# Fitting a minibinder to a release factor methyltransferase

The surface covered by this 93-residue minibinder is a largely nonpolar patch of helices, loops and a short stretch of strand. It belongs to a peptide chain release factor N(5)-glutamine methyltransferase from the Terrabacteria group.

Target sequence: MGQSTRLKRAEIVAALCAAGCVYAEEEAAILDVSAATAQELAHMLARRVEGYPLEHIVGWALFCGLHIAVDPGVFVPRRRSEYLVERALAVLGSHSGGGTLPRILDLCCGSGAVGTAIATALVFDAGAARVMACEVHAADVDRAAVVCATKNLAPFGSHVYWGDLFAPIPALLRTRFDLIVANAPYVPSAAIAFMPPEARIHEPDAALNGGRDGLELHRRIAATAPDWLRPGGSLLLESSLRQAPVSAAILAAHGFSTSIFSSAELAGTVVIGTLP

Starting binder: SSVDVDKLDYSALSPDNERKIKQILRTMEHYFLVPGKDLSEEEILEKTRKVRDRFIKLNKDDLNEEQIESIRKVFDDWYDLFLKILRAIKAAQ

This is the structural model for those sequences.
């Protein structure tokens, strides 16, 4: 049937609505613009109706006003994580503008969205730090994430390491980071079954699962991060509002001065630990 | 296709400032080429000049007049080359 006939915008919207898509008009516009041919559009729509994340279908996610490349199977950056970027920029705001580049680690980087957003904001945001560039490093245990992050971080000449937390990072970088940001998985294991199927089925378990209380990665990061930060350096962890006091206590037990920040607008919570 | 920032003239600049400027230029190119970011050539020029002026302002205590003029030339040469790329992309659409 009419394989060369391109679906009209209204037909795309109707199919998405019938499939239960809450933002059908916005998604239809994205699909329509993204597809080069009628056949490609029909294929993309069918995949979305089947429950594939829109971002994996079109190959990018909107994050901090940027198109972040997101390969199939890679964790889709969440809007709440824009607050992690905001707090990172606030911490960098006290950095001297005349000296060395701040050195940043995007730990559990996924697509590299957080590191990409920080580095881009330093260039364009007049309210950002007194520096306009940074040395970005990133790490993730998921190989597909590392490949994806390498693409997104390429403009910054970054290194993206494949491995478990700090294990793949060159030893010469010990005590050298000004800032470590981590969007480590913090979903309790029992709660994963209640996540949207798009995430549960199409994103890696390692990007979601934070162990029994959701904080196993926070404990591991807090124990090791002091060896990688310069004196006065900061560790930023995304957390839930409920879990943040426990994450802050974990950091404090490892010698950090701690603060908790929340944004109702972004539904984001960040725990900051600073070494003396 | 991209601007080859390594071929711009950094001969008056410190290695540190050359490195920072190259990263800034690559960042701007990536940002301006995002699909659906409907910036005019005039808006791109305005943003490029704001980035340039901010870099000079933040580093003014470490820059002499020759270095400031070199930075202006680097950004102007980058913009001229970037416009050729942008126009070629638009012509192919």
């Amino acid at each position: 049937m009419g394989q060369s006939t391109r679906l009209k915008r209204a037909e795309i919207v109707a199919a998405l609505c019938a499939a239960g898509c809450v933002y059908a008009e916005e998604e239809a516009a994205i699909l329509d613009v993204s597809a080069a041919t009628a056949q490609e559009l029909a294929h993309m729509l069918a995949r979305r109706v089947e429950g594939y994340p829109l971002e994996h279908i079109v190959g990018w996610a909107l994050f901090c006003g940027l198109h972040i490349a997101v390969d199939p199977g890679v964790f889709v950056p969440r809007r709440r994580s824009e607050y992690l970027v905001e707090r990172a920029l606030a911490v960098l705001g006290s950095h001297s503008g005349g000296g060395t580049l701040p050195r940043i680690l995007d730990l559990c980087c996924g697509s590299g969205a957080v590191g990409t957003a920080i580095a881009t904001a330093l260039v364009f945001d007049a309210g950002a730090a007194r520096v306009m560039a940074c040395e970005v490093h990133a790490a993730d245990v998921d190989r597909a994430a590392v490949v994806c992050a390498t693409k997104n971080l390429a403009p910054f000449g970054s290194h993206v390491y494949w491995g478990d937390l700090f294990a793949p990072i060159p030893a010469l970088l010990r005590t050298r980071f000004d800032l470590i940001v981590a969007n480590a998985p913090y979903v309790p294991s029992a709660a994963i079954a209640f996540m949207p199927p798009e995430a549960r089925i199409h994103e890696p378990d390692a990007a979601l699962n934070g162990g029994r209380d959701g904080l196993e990665l926070h404990r591991r990061i807090a124990a090791t991060a002091p060896d990688w930060l310069r004196p006065g350096g900061s560790l930023l962890l995304e957390s839930s509002l409920r879990q943040a006091p426990v994450s802050a206590a974990i950091l404090a037990a490892h010698g950090f001065s701690t603060s908790i920040f929340s944004s109702a607008e972004l539904a984001g919570t960040v725990v900051i630990g600073t070494l003396p | 296709s991209s601007v080859d920032v390594d071929k711009l003239d950094y001969s008056a600049l410190s290695p540190d400032n050359e490195r920072k400027i190259k990263q800034i230029l690559r960042t701007m190119e990536h940002y301006f080429l995002v699909p659906g970011k409907d910036l005019s050539e005039e808006e791109i020029l305005e943003k490029t000049r704001k980035v340039r002026d901010r870099f000079i302002k933040l580093n003014k205590d470490d820059l002499n007049e020759e270095q400031i003029e070199s930075i202006r030339k680097v950004f102007d040469d980058w913009y001229d080359l970037f416009l050729k790329i942008l126009r070629a992309i638009k012509a192919a659409q």

In the starting model, the binder's first two helices lay across the target's V123, F124 and M132, with the first also reaching L101, P155 and F156. All structures, and all verdicts on whether binding improved, weakened or held, came from computation, not measurement. Each mutant was compared with the template, the highest-ranked design up to that point. Replacements always refer to the binder.

## 1. Q23→E, Y31→R, P35→R, F55→L

Predicted affinity fell sharply with these four replacements, and the mutant could not be placed reliably. In the template, Q23 had hydrogen-bonded to the target's C134 backbone, Y31 had covered L66 and F124, and F55 had met M132. Adding charges beside a nonpolar patch may have been costly, but no single cause could be separated out.

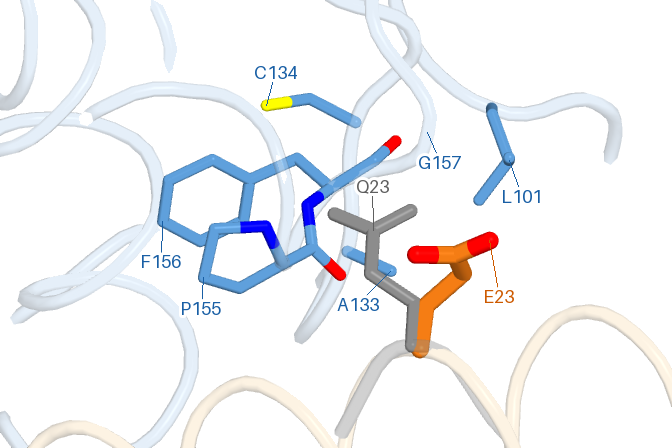
Q23→E overlaid on the template's pose near target A133, C134 and F156, with the old side chain gray, the new one orange and target residues blue. The close-ups each come from a single predicted structure, whose polar contacts are dashed; some don't hold up in repeat predictions, and the text doesn't count them.

## 2. Q23→E, R26→K, P35→R, R54→L

This combination also ranked far lower and gave no trustworthy pose. R54, in the second helix, had hydrogen-bonded to the target backbone at L122, V123, D125 and A129, which a leucine side chain cannot do. That was a plausible loss, though Q23→E and P35→R were again present.

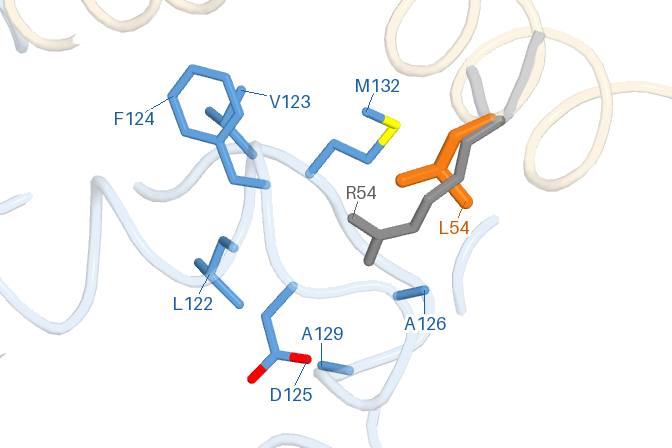
R54→L overlaid on the template's pose, beside target L122, V123, D125 and A129.

## 3. I24→L, F32→L, K37→Q, V51→A

These replacements brought a steep drop in predicted affinity. The binder's I24, F32 and V51 had together covered the target's V123, F124 and M132. Reshaping or shrinking them all may have loosened the fit, but the new pose was too uncertain to tell.

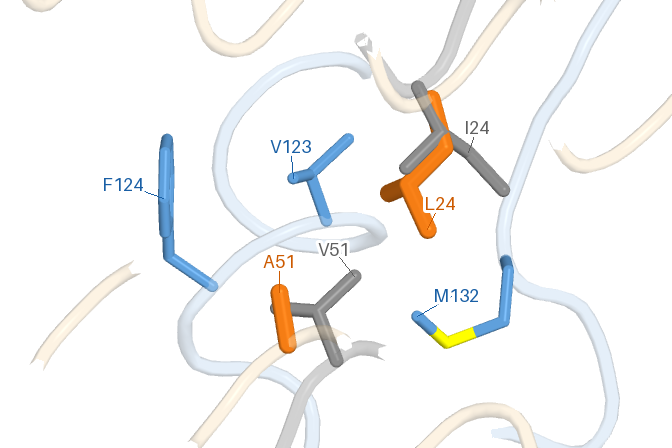
I24→L and V51→A beside target V123, F124 and M132.

## 4. T27→S

T27→S alone ranked far below the template. Threonine, in the first helix, had nestled among the target's T120, V123 and F156, whereas serine no longer reached T120. Serine keeps the hydroxyl but lacks the methyl group, which suggested that nonpolar bulk mattered here.

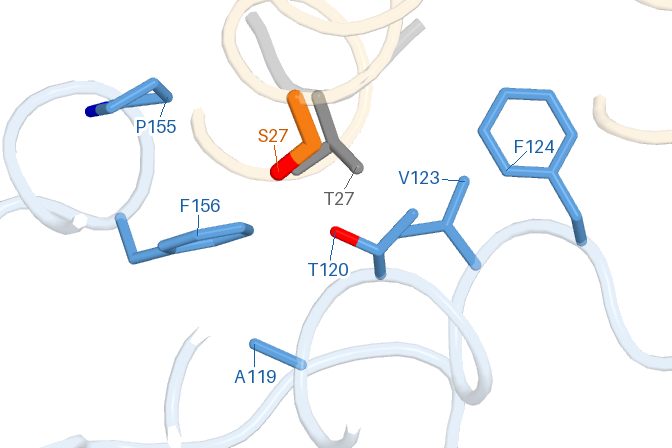
T27→S among target T120, V123 and F156.

## 5. I24→M

Predicted affinity fell with I24→M. Both side chains touched the target's V123 and M132, so the contacts did not explain the decline. Compact, branched isoleucine may simply have fitted better than flexible methionine.

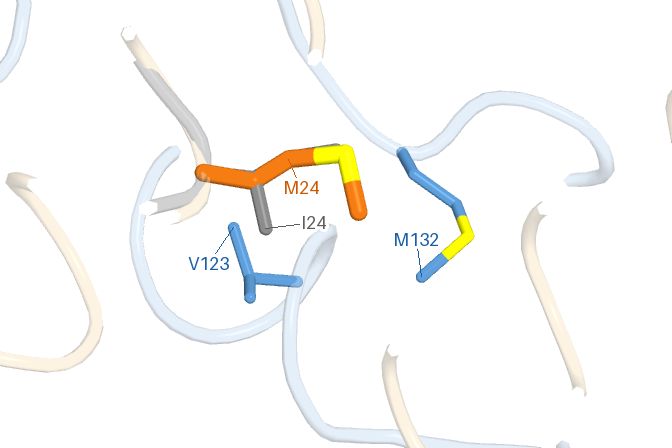
I24→M next to target V123 and M132.

## 6. K20→R

K20→R left the ranking essentially unchanged. Like lysine, arginine hydrogen-bonded to the backbone of the target's G99 and lay along L101. It also reached A133, to no evident benefit, and the template kept lysine.

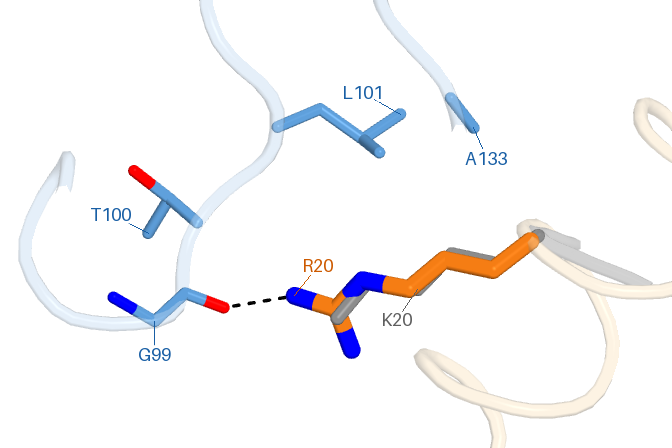
K20→R near target G99, L101 and A133.

## 7. K20→E, R26→Q, F32→L, D62→N

Together, these lowered predicted affinity greatly and left the binder's position unresolved. Glutamate cannot donate the hydrogen bond that K20 had made to the target's G99, and the other replacements altered residues facing P155 and F124. The blame could not be divided among them.

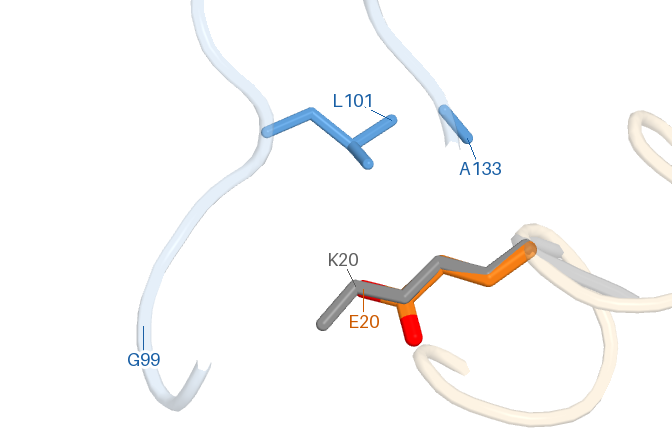
K20→E overlaid on the template's pose, near target G99 and L101.

## 8. Y10→F, Q23→N, T27→V, H30→E

This mutant ranked lower than the template. The shorter N23 gave up glutamine's bond to the target's C134 and its contacts with A133 and F156, while E30 lost histidine's contact with P155. V27 kept threonine's partners, and position 10 stayed clear of the target. The losses at 23 and 30 were therefore the likelier causes.

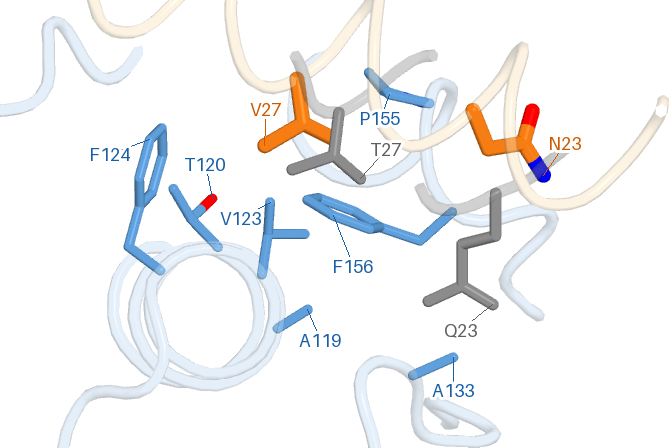
T27→V and Q23→N near target T120, V123, A133 and F156.

## 9. K20→L

With K20→L, predicted affinity dropped a long way. Leucine still touched the target's L101 but made no bond to G99. The whole binder also shifted, and its R26 left the target's P155. The cost could have come from leucine's shape and the shift, so this did not prove the hydrogen bond essential.

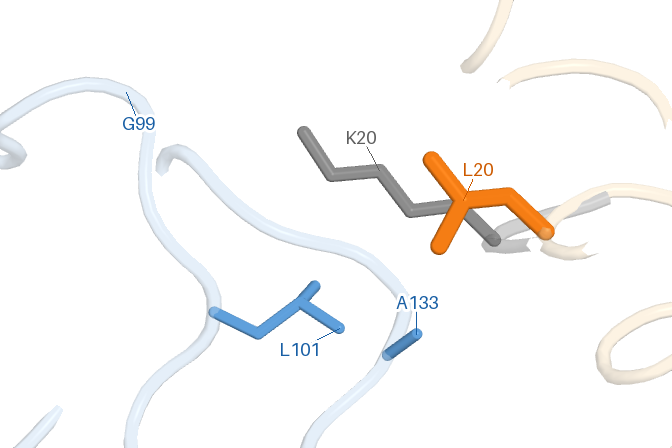
K20→L near target G99 and L101.

## 10. D62→N

D62→N ranked much lower. Neither residue at this second-helix position touched the target consistently, so the contacts offered no explanation. The replacement might have been enough by itself to account for mutant 7.

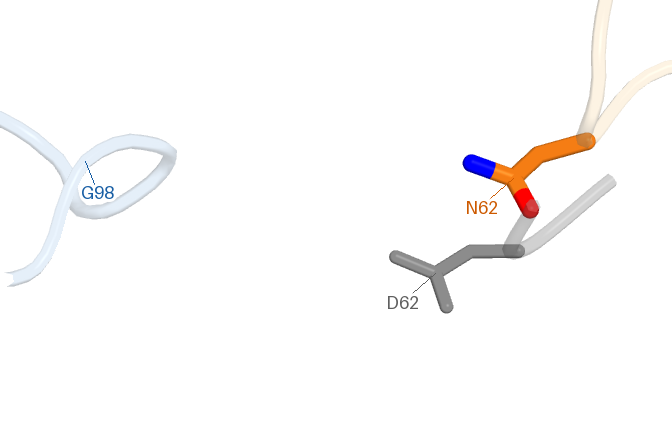
D62→N with target G98.

## 11. R26→L, H30→Y, F32→L, N59→Q

Predicted affinity fell heavily for this set, and the binder moved to a different surface. Its positions 26 and 30 had both faced the target's P155. Now L26 met target A29, I30 and V33, and Y30 met target Y23 and E26, while L32 had left F124. The new nonpolar contacts apparently could not make up for the original site.

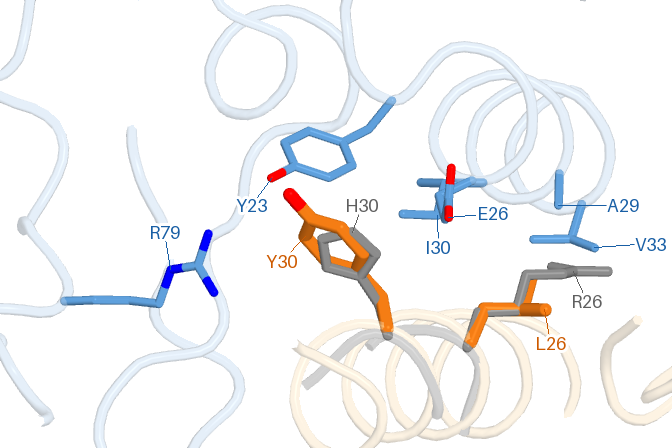
R26→L and H30→Y, with the old binder overlaid on the new pose, near target Y23, E26, A29, I30 and V33.

## 12. K20→I, T27→V, V34→N, L58→I

Predicted affinity rose, and this mutant became the template. V27 has threonine's branched shape with a methyl in place of the hydroxyl, which should suit the space among the target's T120, V123 and F156. In the binder's loop, N34 added a hydrogen bond to the target's H67 backbone and a contact with L66. I58 reached A129 as well as R130 and M132.

I20 stayed against the target's L101 without bonding to G99, so that bond was dispensable in this combination. Elsewhere, the binder's Y31 gained T120 and R54 bonded to V131, while a few contacts, including R26's with P155, were lost. No one replacement could be given the credit.

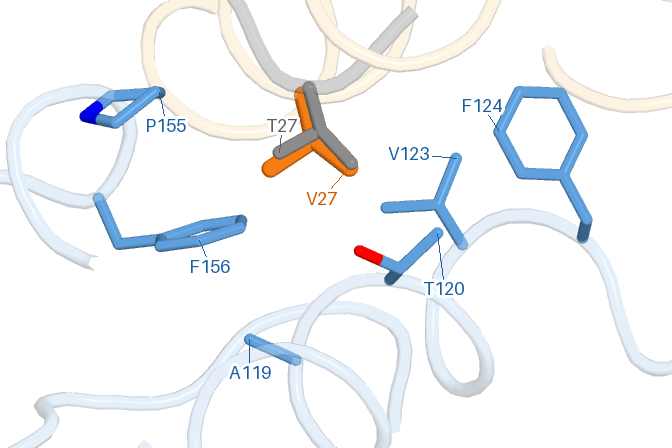
T27→V among target T120, V123 and F156.

## 13. V74→I

V74→I ranked level with the new template and was not kept. This third-helix position lay away from the target with either side chain. Contacts gained elsewhere, such as the binder's H30 with target F156, made no clear difference.

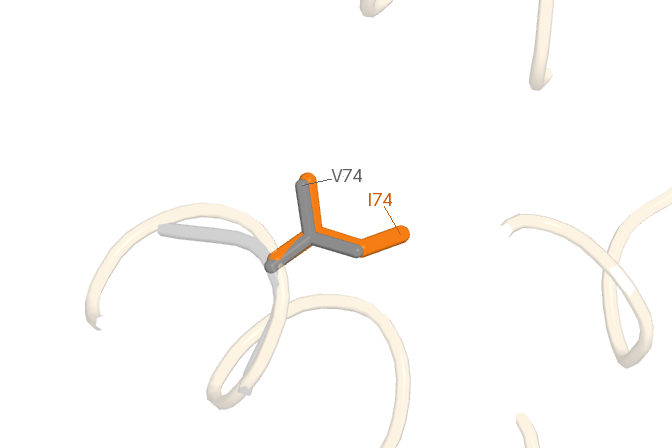
V74→I, with no target residue near enough to be drawn.

## 14. H30→A

H30→A raised predicted affinity and was carried into the template. Histidine had rested against the target's P155, whereas alanine touched both P155 and F156. The binder's Q23 also gained a hydrogen bond to the F156 backbone. A small, helix-favoring side chain may have let the first helix settle more snugly.

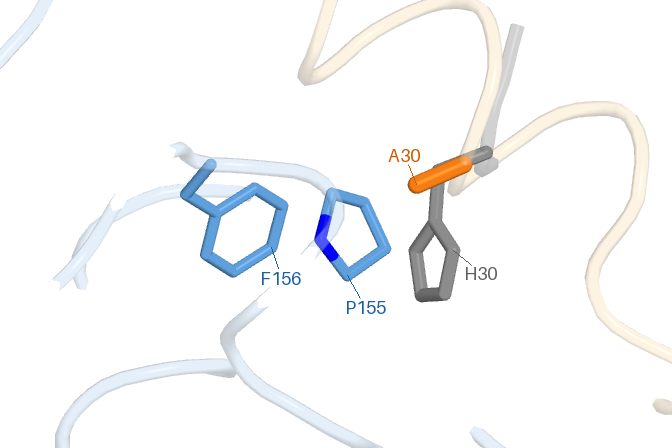
H30→A beside target P155 and F156.

## 15. K47→R

Predicted affinity held steady with K47→R. Both long, positive side chains only grazed the target's F124 from the second helix, and lysine stayed.

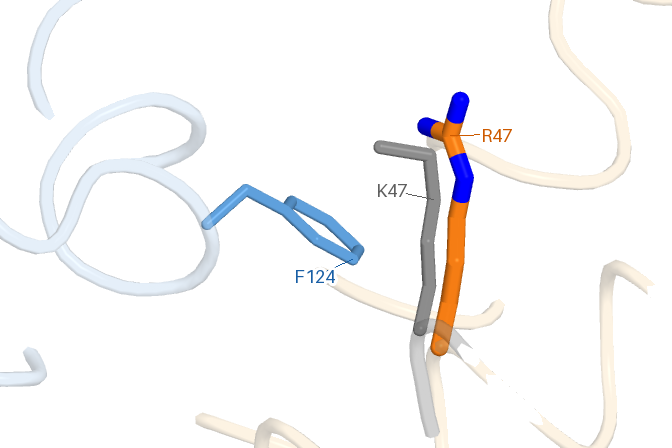
K47→R near target F124.

## 16. I24→V, F32→E, V51→L, N59→Y

These four ranked below the template. V24, E32 and L51 kept their predecessors' partners, and Y59 added contact and a backbone hydrogen bond with the target's M132. However, the binder's Q23 lost its bond to F156, and Y31 lost T120. A negative charge against the target's F124, or altered packing around V123, may have outweighed the gains.

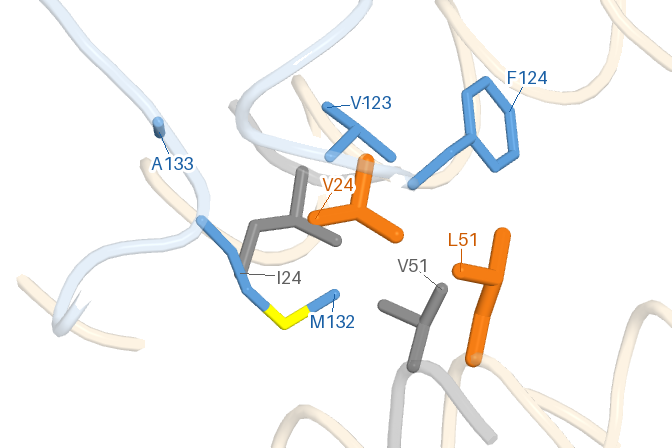
V51→L and I24→V beside target V123, F124 and M132.

## 17. R19→I

R19→I made no appreciable difference to the ranking and was not adopted. Arginine had leaned on the target's L101, which isoleucine only brushed, suggesting that this contact contributed little.

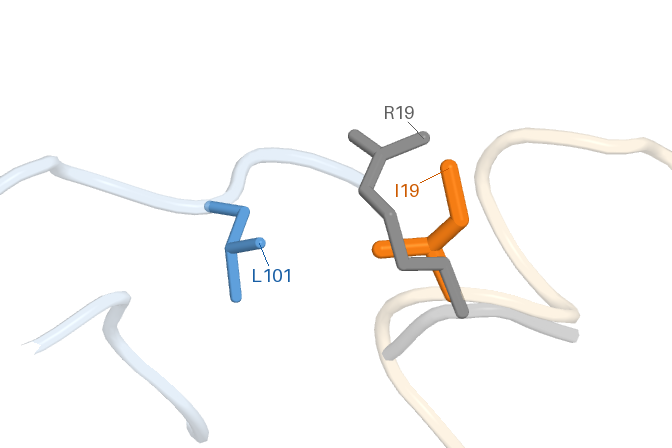
R19→I near target L101.

## What the predictions favor

The best design was mutant 14, carrying K20→I, T27→V, H30→A, V34→N and L58→I. It ranked above the starting binder, and its interface was predicted with confidence.

Final binder: SSVDVDKLDYSALSPDNERIIKQILRVMEAYFLNPGKDLSEEEILEKTRKVRDRFIKINKDDLNEEQIESIRKVFDDWYDLFLKILRAIKAAQ

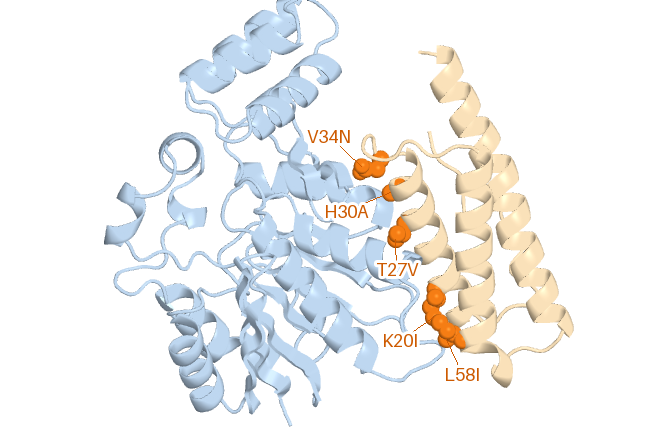
The final complex, with the target pale blue, the binder pale orange and side chains that differ from the start as orange spheres.

The predictions favored a close-fitting nonpolar center. The binder's I24, V27, M28, Y31, F32, V51, F55 and I58 covered the target's T120, V123, F124 and M132. Branched side chains suited positions 24 and 27, small alanine suited position 30 against P155 and F156, and position 20 accepted lysine, arginine or, in combination, isoleucine.

Around that center, the favored polar side chains were ones able to reach the target's backbone: Q23 to C134 and F156, N34 to H67, K37 to G65, and R54 to L122, V123, A129 and V131. Their individual worth was never isolated. Positions 19, 47 and 74 tolerated the replacements tried.

The clearest things to avoid were serine at 27, methionine at 24, leucine at 20 and, for reasons the contacts did not reveal, asparagine at 62. With less certainty, the predictions also argued against replacing Q23 or R54, or putting charges in place of the aromatic residues that face the target's F124.